Side chains at the interface of a minibinder and an RNA phosphodiesterase

The target was RNA 2',3'-cyclic phosphodiesterase from Gammaproteobacteria: MSSPSTTHDQRRLFLALWPEDAERRQMAEMAASIAGRRRVRDAHLHLTLVFLGATDSAHLAAYEAALADVSVPILDLILDRYGYWPRPRILWLGCSRSSLELDNLVANLRQRLCGCGFTPERRPFQAHITLARNHPGPAPMQSPVAPVHWRIGEVALVESLREENGSCYRVLRRWPG

The starting design was a minibinder of 68 residues: MFDEDEFPFDPESFLRYFEEARRDPELRERIVEYIRSFPMSAEQILYEYEDWFPDDEMMNEFERWLRE

The predicted pose of the binder on its target:
């Protein structure tokens, strides 16, 4: 039985809020306090805005052109809530209060990308930072002791690279430029 | 209907189910239906669990199943 050939020039990409070192350390401390050895590596902590998927060079160029003049507000996110999805076994950090500015940013990004062939998810955006995968549970019963105040005004384009020791994330560019 | 408490969700069991599902369209459909019930998109699941797939060809095959 033969498998179809893979496309050699595709990259797995996503758009994210990518924390700076100080906020990353705070998020990592929260993850360490409630997750065992299944926790996400500190370097991989992020808040995904849009999953672009396997993307060839032509689509990437079109996406970058569509985002070239995107306006990114200064966001003030308060990460004050743990969550757990038991079926996929994802432990996550999120916000108890929704952010209209963040929701509008995601909607704007999706709209711009739709103009060049991107098919957006139908599900509502759910802001979260994955802290652990395949987490056995149970869900945390308590809120984080010290919420993280995350001030950020930049969207990152990130590549997921398959490497010998698992996936590695690389920031390719940022907006505003 | 597939009972989620009986469906193992760990990498070794998942890979065995994946290999069986290649040969069994009914099992494939049940796995896909179970995954689609998650509060996450298929793309999000692929990103969260990409390290469970030994290579990109297997991951792309799974993605094709989720799109069908």

The site lay across strands and loops of the target. It offered nonpolar surfaces at Phe14 and Phe51 and at Trp85, Pro88 and Ile90, among many arginines. The starting binder met it mainly with the loop from Phe38 to Ser41 and the third helix, which followed. All structures and binding effects described here were computed, not measured.

The first variant put asparagine in place of the binder's Phe38. Predicted affinity after this mutation stood below that of the starting design. Phenylalanine had rested against the target's Arg87 and Pro88. Asparagine kept the Pro88 contact and a backbone hydrogen bond to the target's Arg123 but lost Arg87, suggesting that a small amide was a poor substitute for a broad ring.

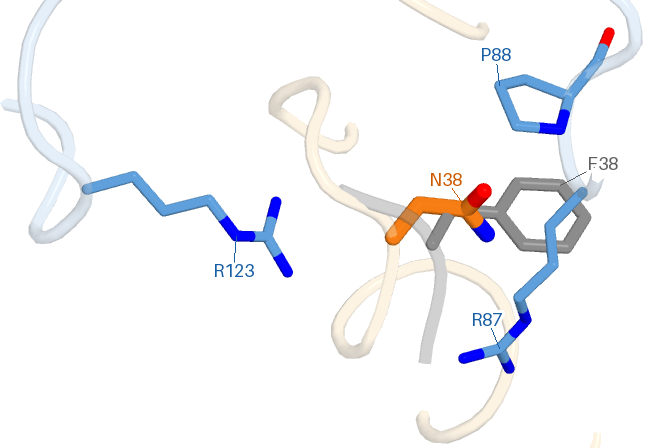
Asparagine (orange) in place of binder Phe38 (gray), with target Arg87, Pro88 and Arg123 in blue. Only one of the repeated predictions is pictured each time, with dashes for its possible hydrogen bonds; some don't hold up in repeat predictions, and the text doesn't count them.

The next variant combined aspartate in place of Phe38 with glutamate in place of Asp56, in the fourth helix. Per the model, the pair probably lowered affinity. Asp38 formed a salt bridge with the target's Arg87 but gave up Pro88 and Arg123, while Glu56 lost the salt bridge to the target's Arg162. The binder also shifted on the target, and the cost could not be assigned to either mutation.

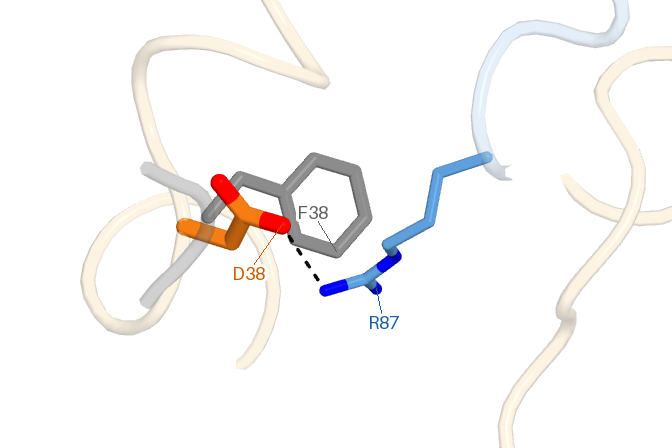
Aspartate in place of binder Phe38 beside target Arg87, with the old binder laid onto the new pose.

Tryptophan in place of Pro39 produced far weaker predicted binding. This loop proline had nestled against the target's Trp85 and Pro88, whereas tryptophan left both and only grazed Arg123 and Gln126. The binder's Ser37 also lost its backbone hydrogen bond to the target's Arg87. The bulky ring probably could not fit where the compact proline had sat.

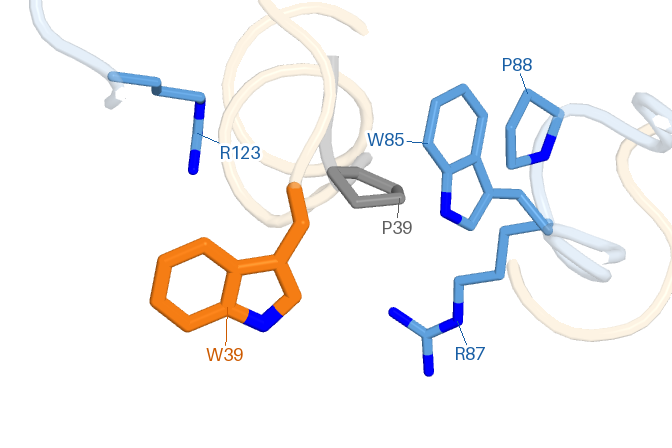
Tryptophan in place of binder Pro39, with target Trp85, Arg87, Pro88 and Arg123.

For asparagine in place of Glu50, in the third helix, computed binding was lower. Glutamate had hydrogen-bonded to the target's Ser160 and Ser167. Asparagine held only Ser160 of the two, although its backbone gained a bond to the target's Arg162. The longer, charged side chain seemed better able to span both hydroxyls.

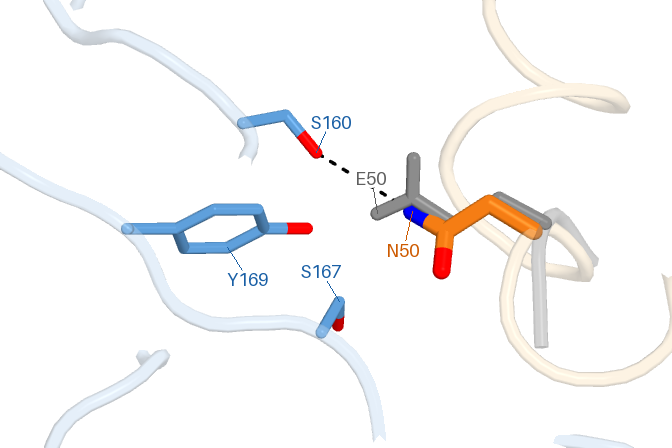
Asparagine in place of binder Glu50, with target Ser160, Ser167 and Tyr169.

Another variant carried threonine in place of Asp51 and leucine in place of Arg64. Benchmarked against the start, still the best design so far, it ranked far lower for predicted binding. In the third helix, Asp51 had hydrogen-bonded to the backbone and side chain of the target's Ser167; threonine merely lay against neighboring Gly166. Position 64, in the fourth helix, had no lasting target contact in either form. The lost bonds were the likelier cause, though neither mutation was tried alone.

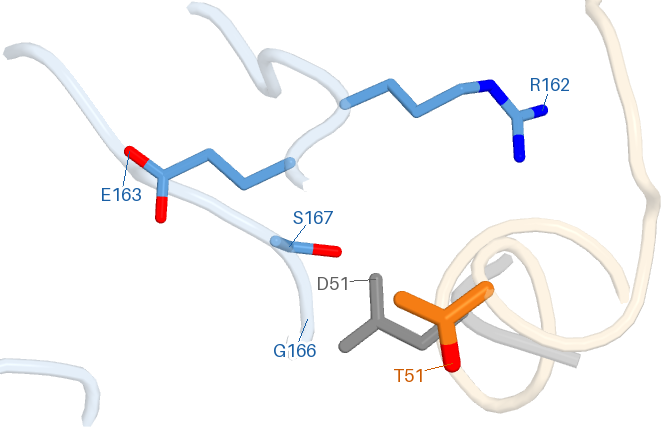
Threonine in place of binder Asp51, with target Arg162, Glu163, Gly166 and Ser167.

With glutamine in place of both Tyr49 and Met59, modelled affinity stood far below that of the start. From the third helix, tyrosine had touched the target's Ile90, Arg133 and Asn134 and hydrogen-bonded to the backbones of Pro88 and Asn134. Gln49 retained almost none of this. In the fourth helix, Gln59 still met the target's Arg12 and added a bond to Arg162, so the missing tyrosine was the more plausible explanation.

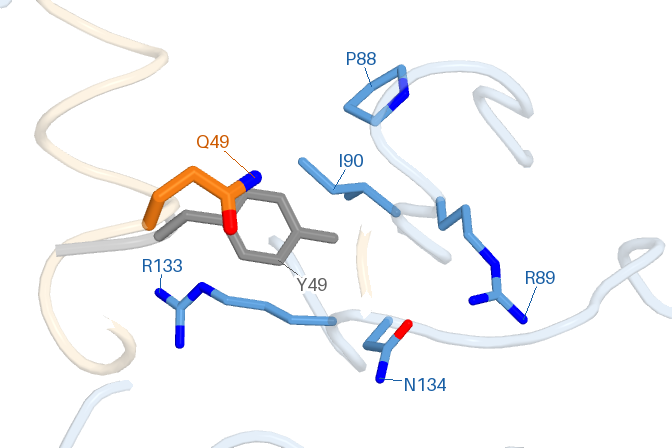
Glutamine in place of binder Tyr49, with target Pro88, Arg89, Ile90, Arg133 and Asn134.

According to the model, isoleucine in place of Met40 probably boosted affinity. Both residues lay against the target's Trp85 and Pro88. Isoleucine no longer reached the target's Ile90, but the binder's Pro39 gained a backbone hydrogen bond to the target's Gln126. A branched, less flexible hydrophobic side chain may have settled the loop. This variant became the best design so far.

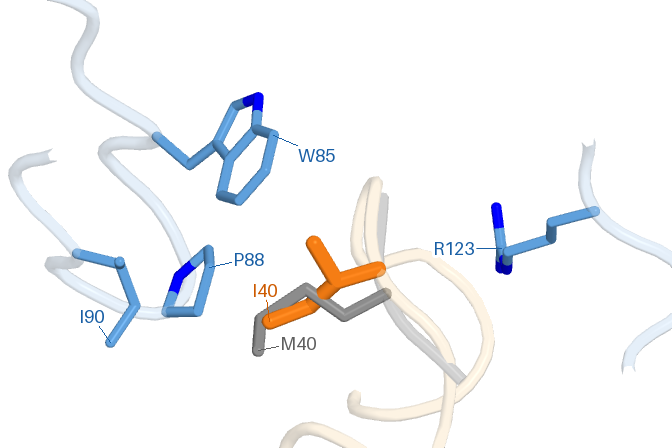
Isoleucine in place of binder Met40, with target Trp85, Pro88, Ile90 and Arg123.

On that background, leucine in place of Pro8 produced tighter predicted binding. The proline, in a loop near the binder's amino terminus, had made no persistent contact. Leucine reached the target's Pro88 and formed a backbone hydrogen bond to Arg89, which apparently outweighed contacts lost by the binder's Phe9. Leu8 was carried forward with Ile40.

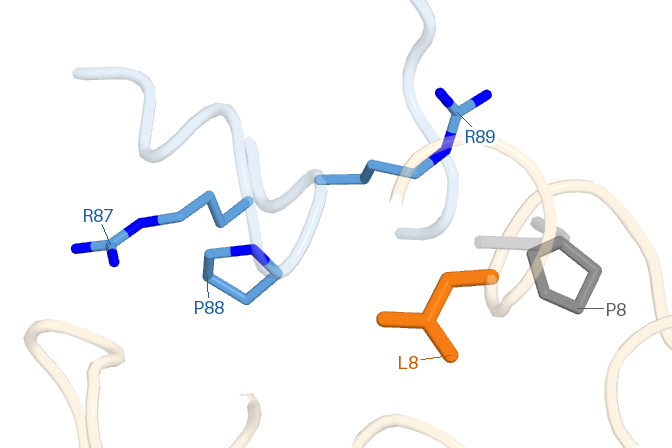
Leucine in place of binder Pro8 near target Arg87, Pro88 and Arg89, with the old binder laid onto the new pose.

For histidine in place of Glu48, in the third helix, computed binding was much lower. Histidine still touched the target's Ile90 and Thr130 and kept a backbone bond to Arg133. Gone were glutamate's hydrogen bond to Thr130 and its salt bridge with Arg133. A mostly neutral ring presumably could not replace a carboxylate that served both a hydroxyl and a positive charge.

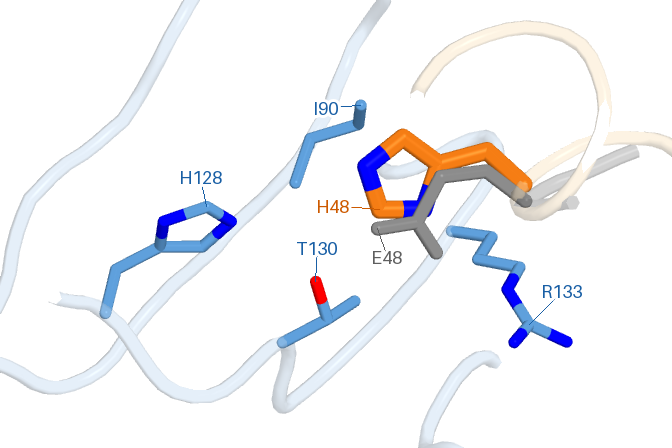
Histidine in place of binder Glu48, with target Ile90, His128, Thr130 and Arg133.

Compared with the best design so far, the variant with arginine in place of Phe38 ranked far lower for predicted binding. The new side chain lost the target's Pro88 and brought a positive charge close to its Arg87. The binder's Leu8 and Pro39 also lost backbone hydrogen bonds. Repulsion probably compounded the loss of the aromatic ring.

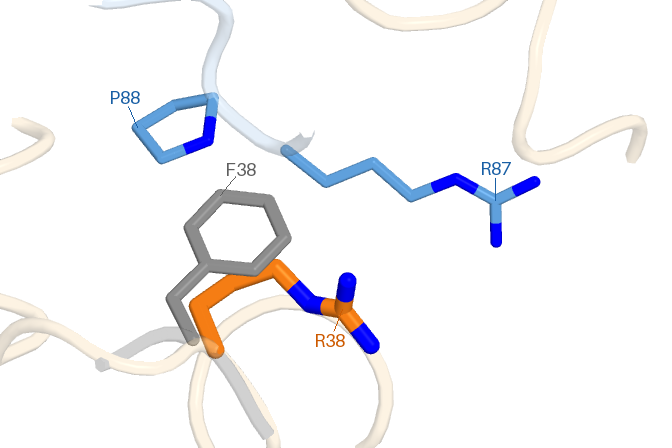
Arginine in place of binder Phe38, with target Arg87 and Pro88.

Expected affinity with glutamine in place of Ile40 stood below that of the best design so far. Glutamine preserved the contact with the target's Trp85 and the backbone bond to Arg123, but not the contact with Pro88. A flexible polar side chain seemed less suited than isoleucine to this nonpolar patch.

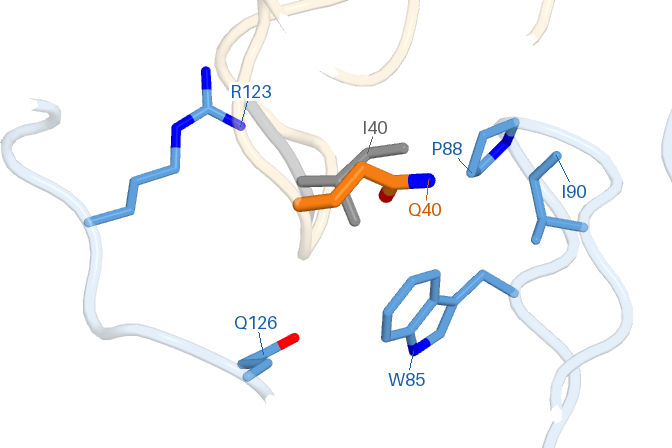
Glutamine in place of binder Ile40, with target Trp85, Pro88, Ile90, Arg123 and Gln126.

Per the model, alanine in place of Pro54 probably did not alter affinity. In the loop after the third helix, either residue only brushed the target's Arg162, so the proline ring appeared to contribute little at the interface. The best design so far kept Pro54.

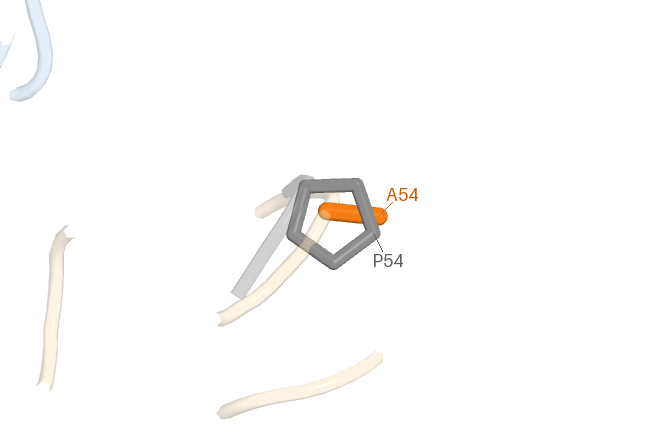
Alanine in place of binder Pro54, with no target residue near enough to be drawn.

Lysine in place of Arg36, in the second helix, left predicted binding essentially unaltered. This position hydrogen-bonded to the target's Arg123 through its backbone, and lysine preserved both that bond and the positive charge. Arg36 was retained.

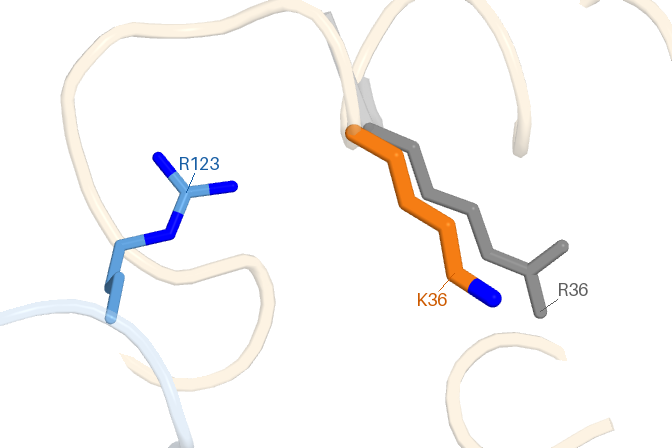
Lysine in place of binder Arg36, with target Arg123.

For leucine in place of Phe38, modelled binding was lower. Leucine kept the same target partners, Arg87, Pro88 and Arg123, yet the binder's Leu8 and Ile40 each lost a backbone hydrogen bond. Hydrophobic character alone thus seemed insufficient. The flat ring may have suited the arginine better and helped to position nearby residues.

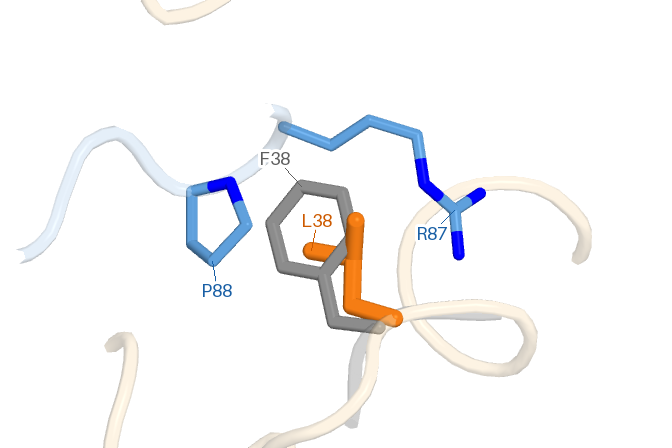
Leucine in place of binder Phe38, with target Arg87 and Pro88.

A further variant joined valine in place of Ile40 with isoleucine in place of Glu48. Against the best design so far, it ranked far lower for computed binding. Valine stayed on the target's Trp85 and Pro88 but lost the backbone bond to Arg123. Ile48 lay against the target's Pro88, Ile90 and Arg133 without any of glutamate's hydrogen bonds or its salt bridge. This agreed with the histidine result at position 48, although valine may have shared the blame.

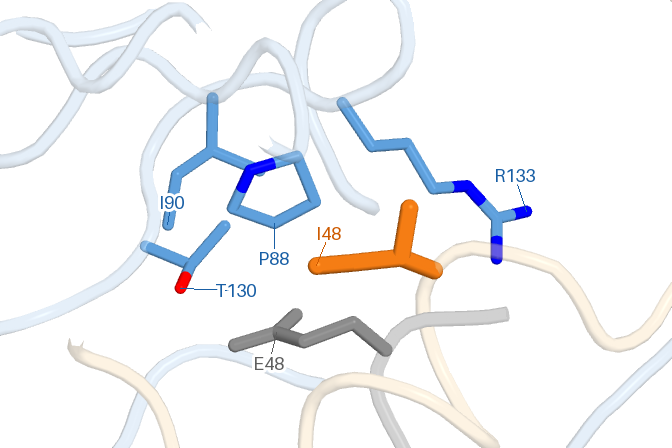
Isoleucine in place of binder Glu48, with target Pro88, Ile90, Thr130 and Arg133.

With proline in place of Arg36, predicted affinity stood far below that of the best design so far. The backbone bond to the target's Arg123 survived, and scattered gains and losses elsewhere did not explain so large a drop. Unlike arginine and lysine, proline lacks an amide hydrogen and restricts the backbone, so it may have strained the second helix.

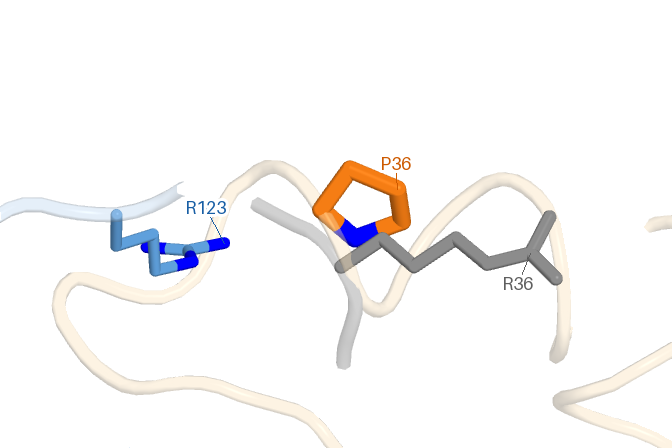
Proline in place of binder Arg36, with target Arg123.

Next came proline in place of Ala42 and leucine in place of Glu43, at the start of the third helix. By the model's estimate, the pair probably raised affinity. Glu43 had touched the target's Phe51 while sitting near the like charge of its Glu121. Leucine kept the Phe51 contact without that charge, and the binder's Ser41 gained a hydrogen bond to Glu121. Pro42 hardly met the target, though proline often suits a helix's first turn. Relief of repulsion was a plausible reason, but neither mutation was isolated. Both were carried forward.

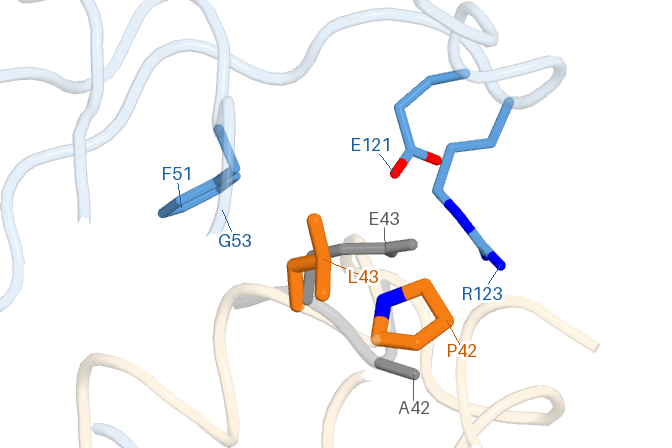
Leucine in place of binder Glu43 and proline in place of Ala42, with target Phe51, Gly53, Glu121 and Arg123.

Asparagine in place of Pro42 produced about the same predicted binding. Where proline had only skimmed the target's Glu121 and Arg123, asparagine hydrogen-bonded to both, using its backbone for Glu121. The new bonds may only have offset the cost of displacing water or losing rigidity. Pro42 stayed.

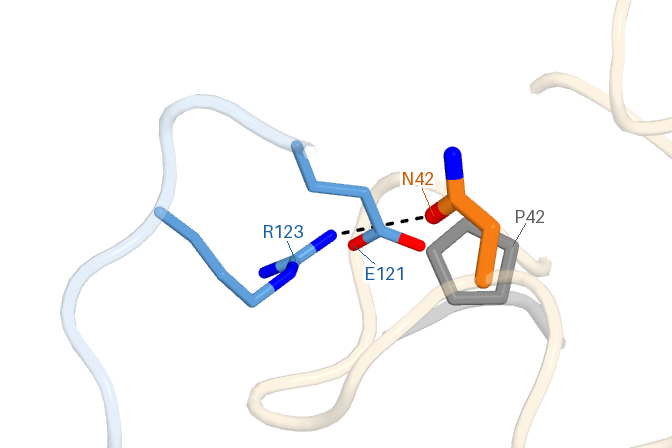
Asparagine in place of binder Pro42, with target Glu121 and Arg123.

The best design overall carried Leu8, Ile40, Pro42 and Leu43. It ranked far above the start for predicted binding, and its interface was modelled with confidence.

Its sequence was: MFDEDEFLFDPESFLRYFEEARRDPELRERIVEYIRSFPISPLQILYEYEDWFPDDEMMNEFERWLRE

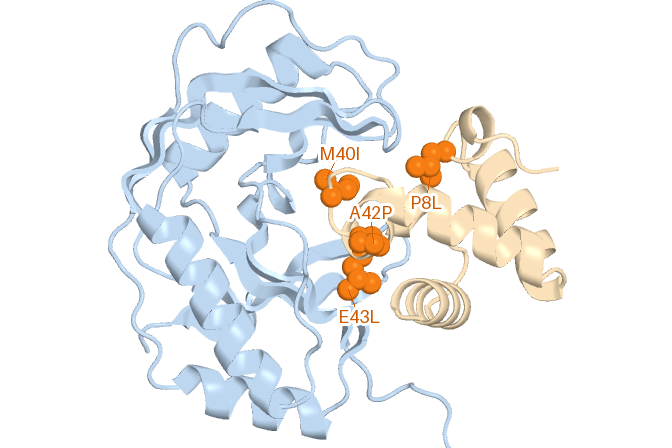
The final complex, with the target pale blue, the binder pale orange and side chains that differ from the start as orange spheres.

Taken together, the predictions favored nonpolar binder side chains around the target's Trp85, Arg87 and Pro88: an aromatic ring at position 38, compact proline at 39, isoleucine at 40 and leucine at 8. In the third helix they favored Glu48 facing the target's Thr130 and Arg133, and Glu50 facing its Ser160 and Ser167. Paired mutations also supported keeping the binder's Tyr49 and Asp51 and using leucine at 43. The binder's Tyr47 lay against the target's Phe14 and Phe51 but was never varied, while positions 36, 42 and 54 each tolerated a substitution.

The predictions disfavored proline at binder position 36, tryptophan at 39, glutamine at 40 and removal of the carboxylates that bonded to the target from the third helix. They also argued for matching charge locally on this arginine-rich site, avoiding a positive side chain beside the target's Arg87 and, less certainly, a negative one beside its Glu121.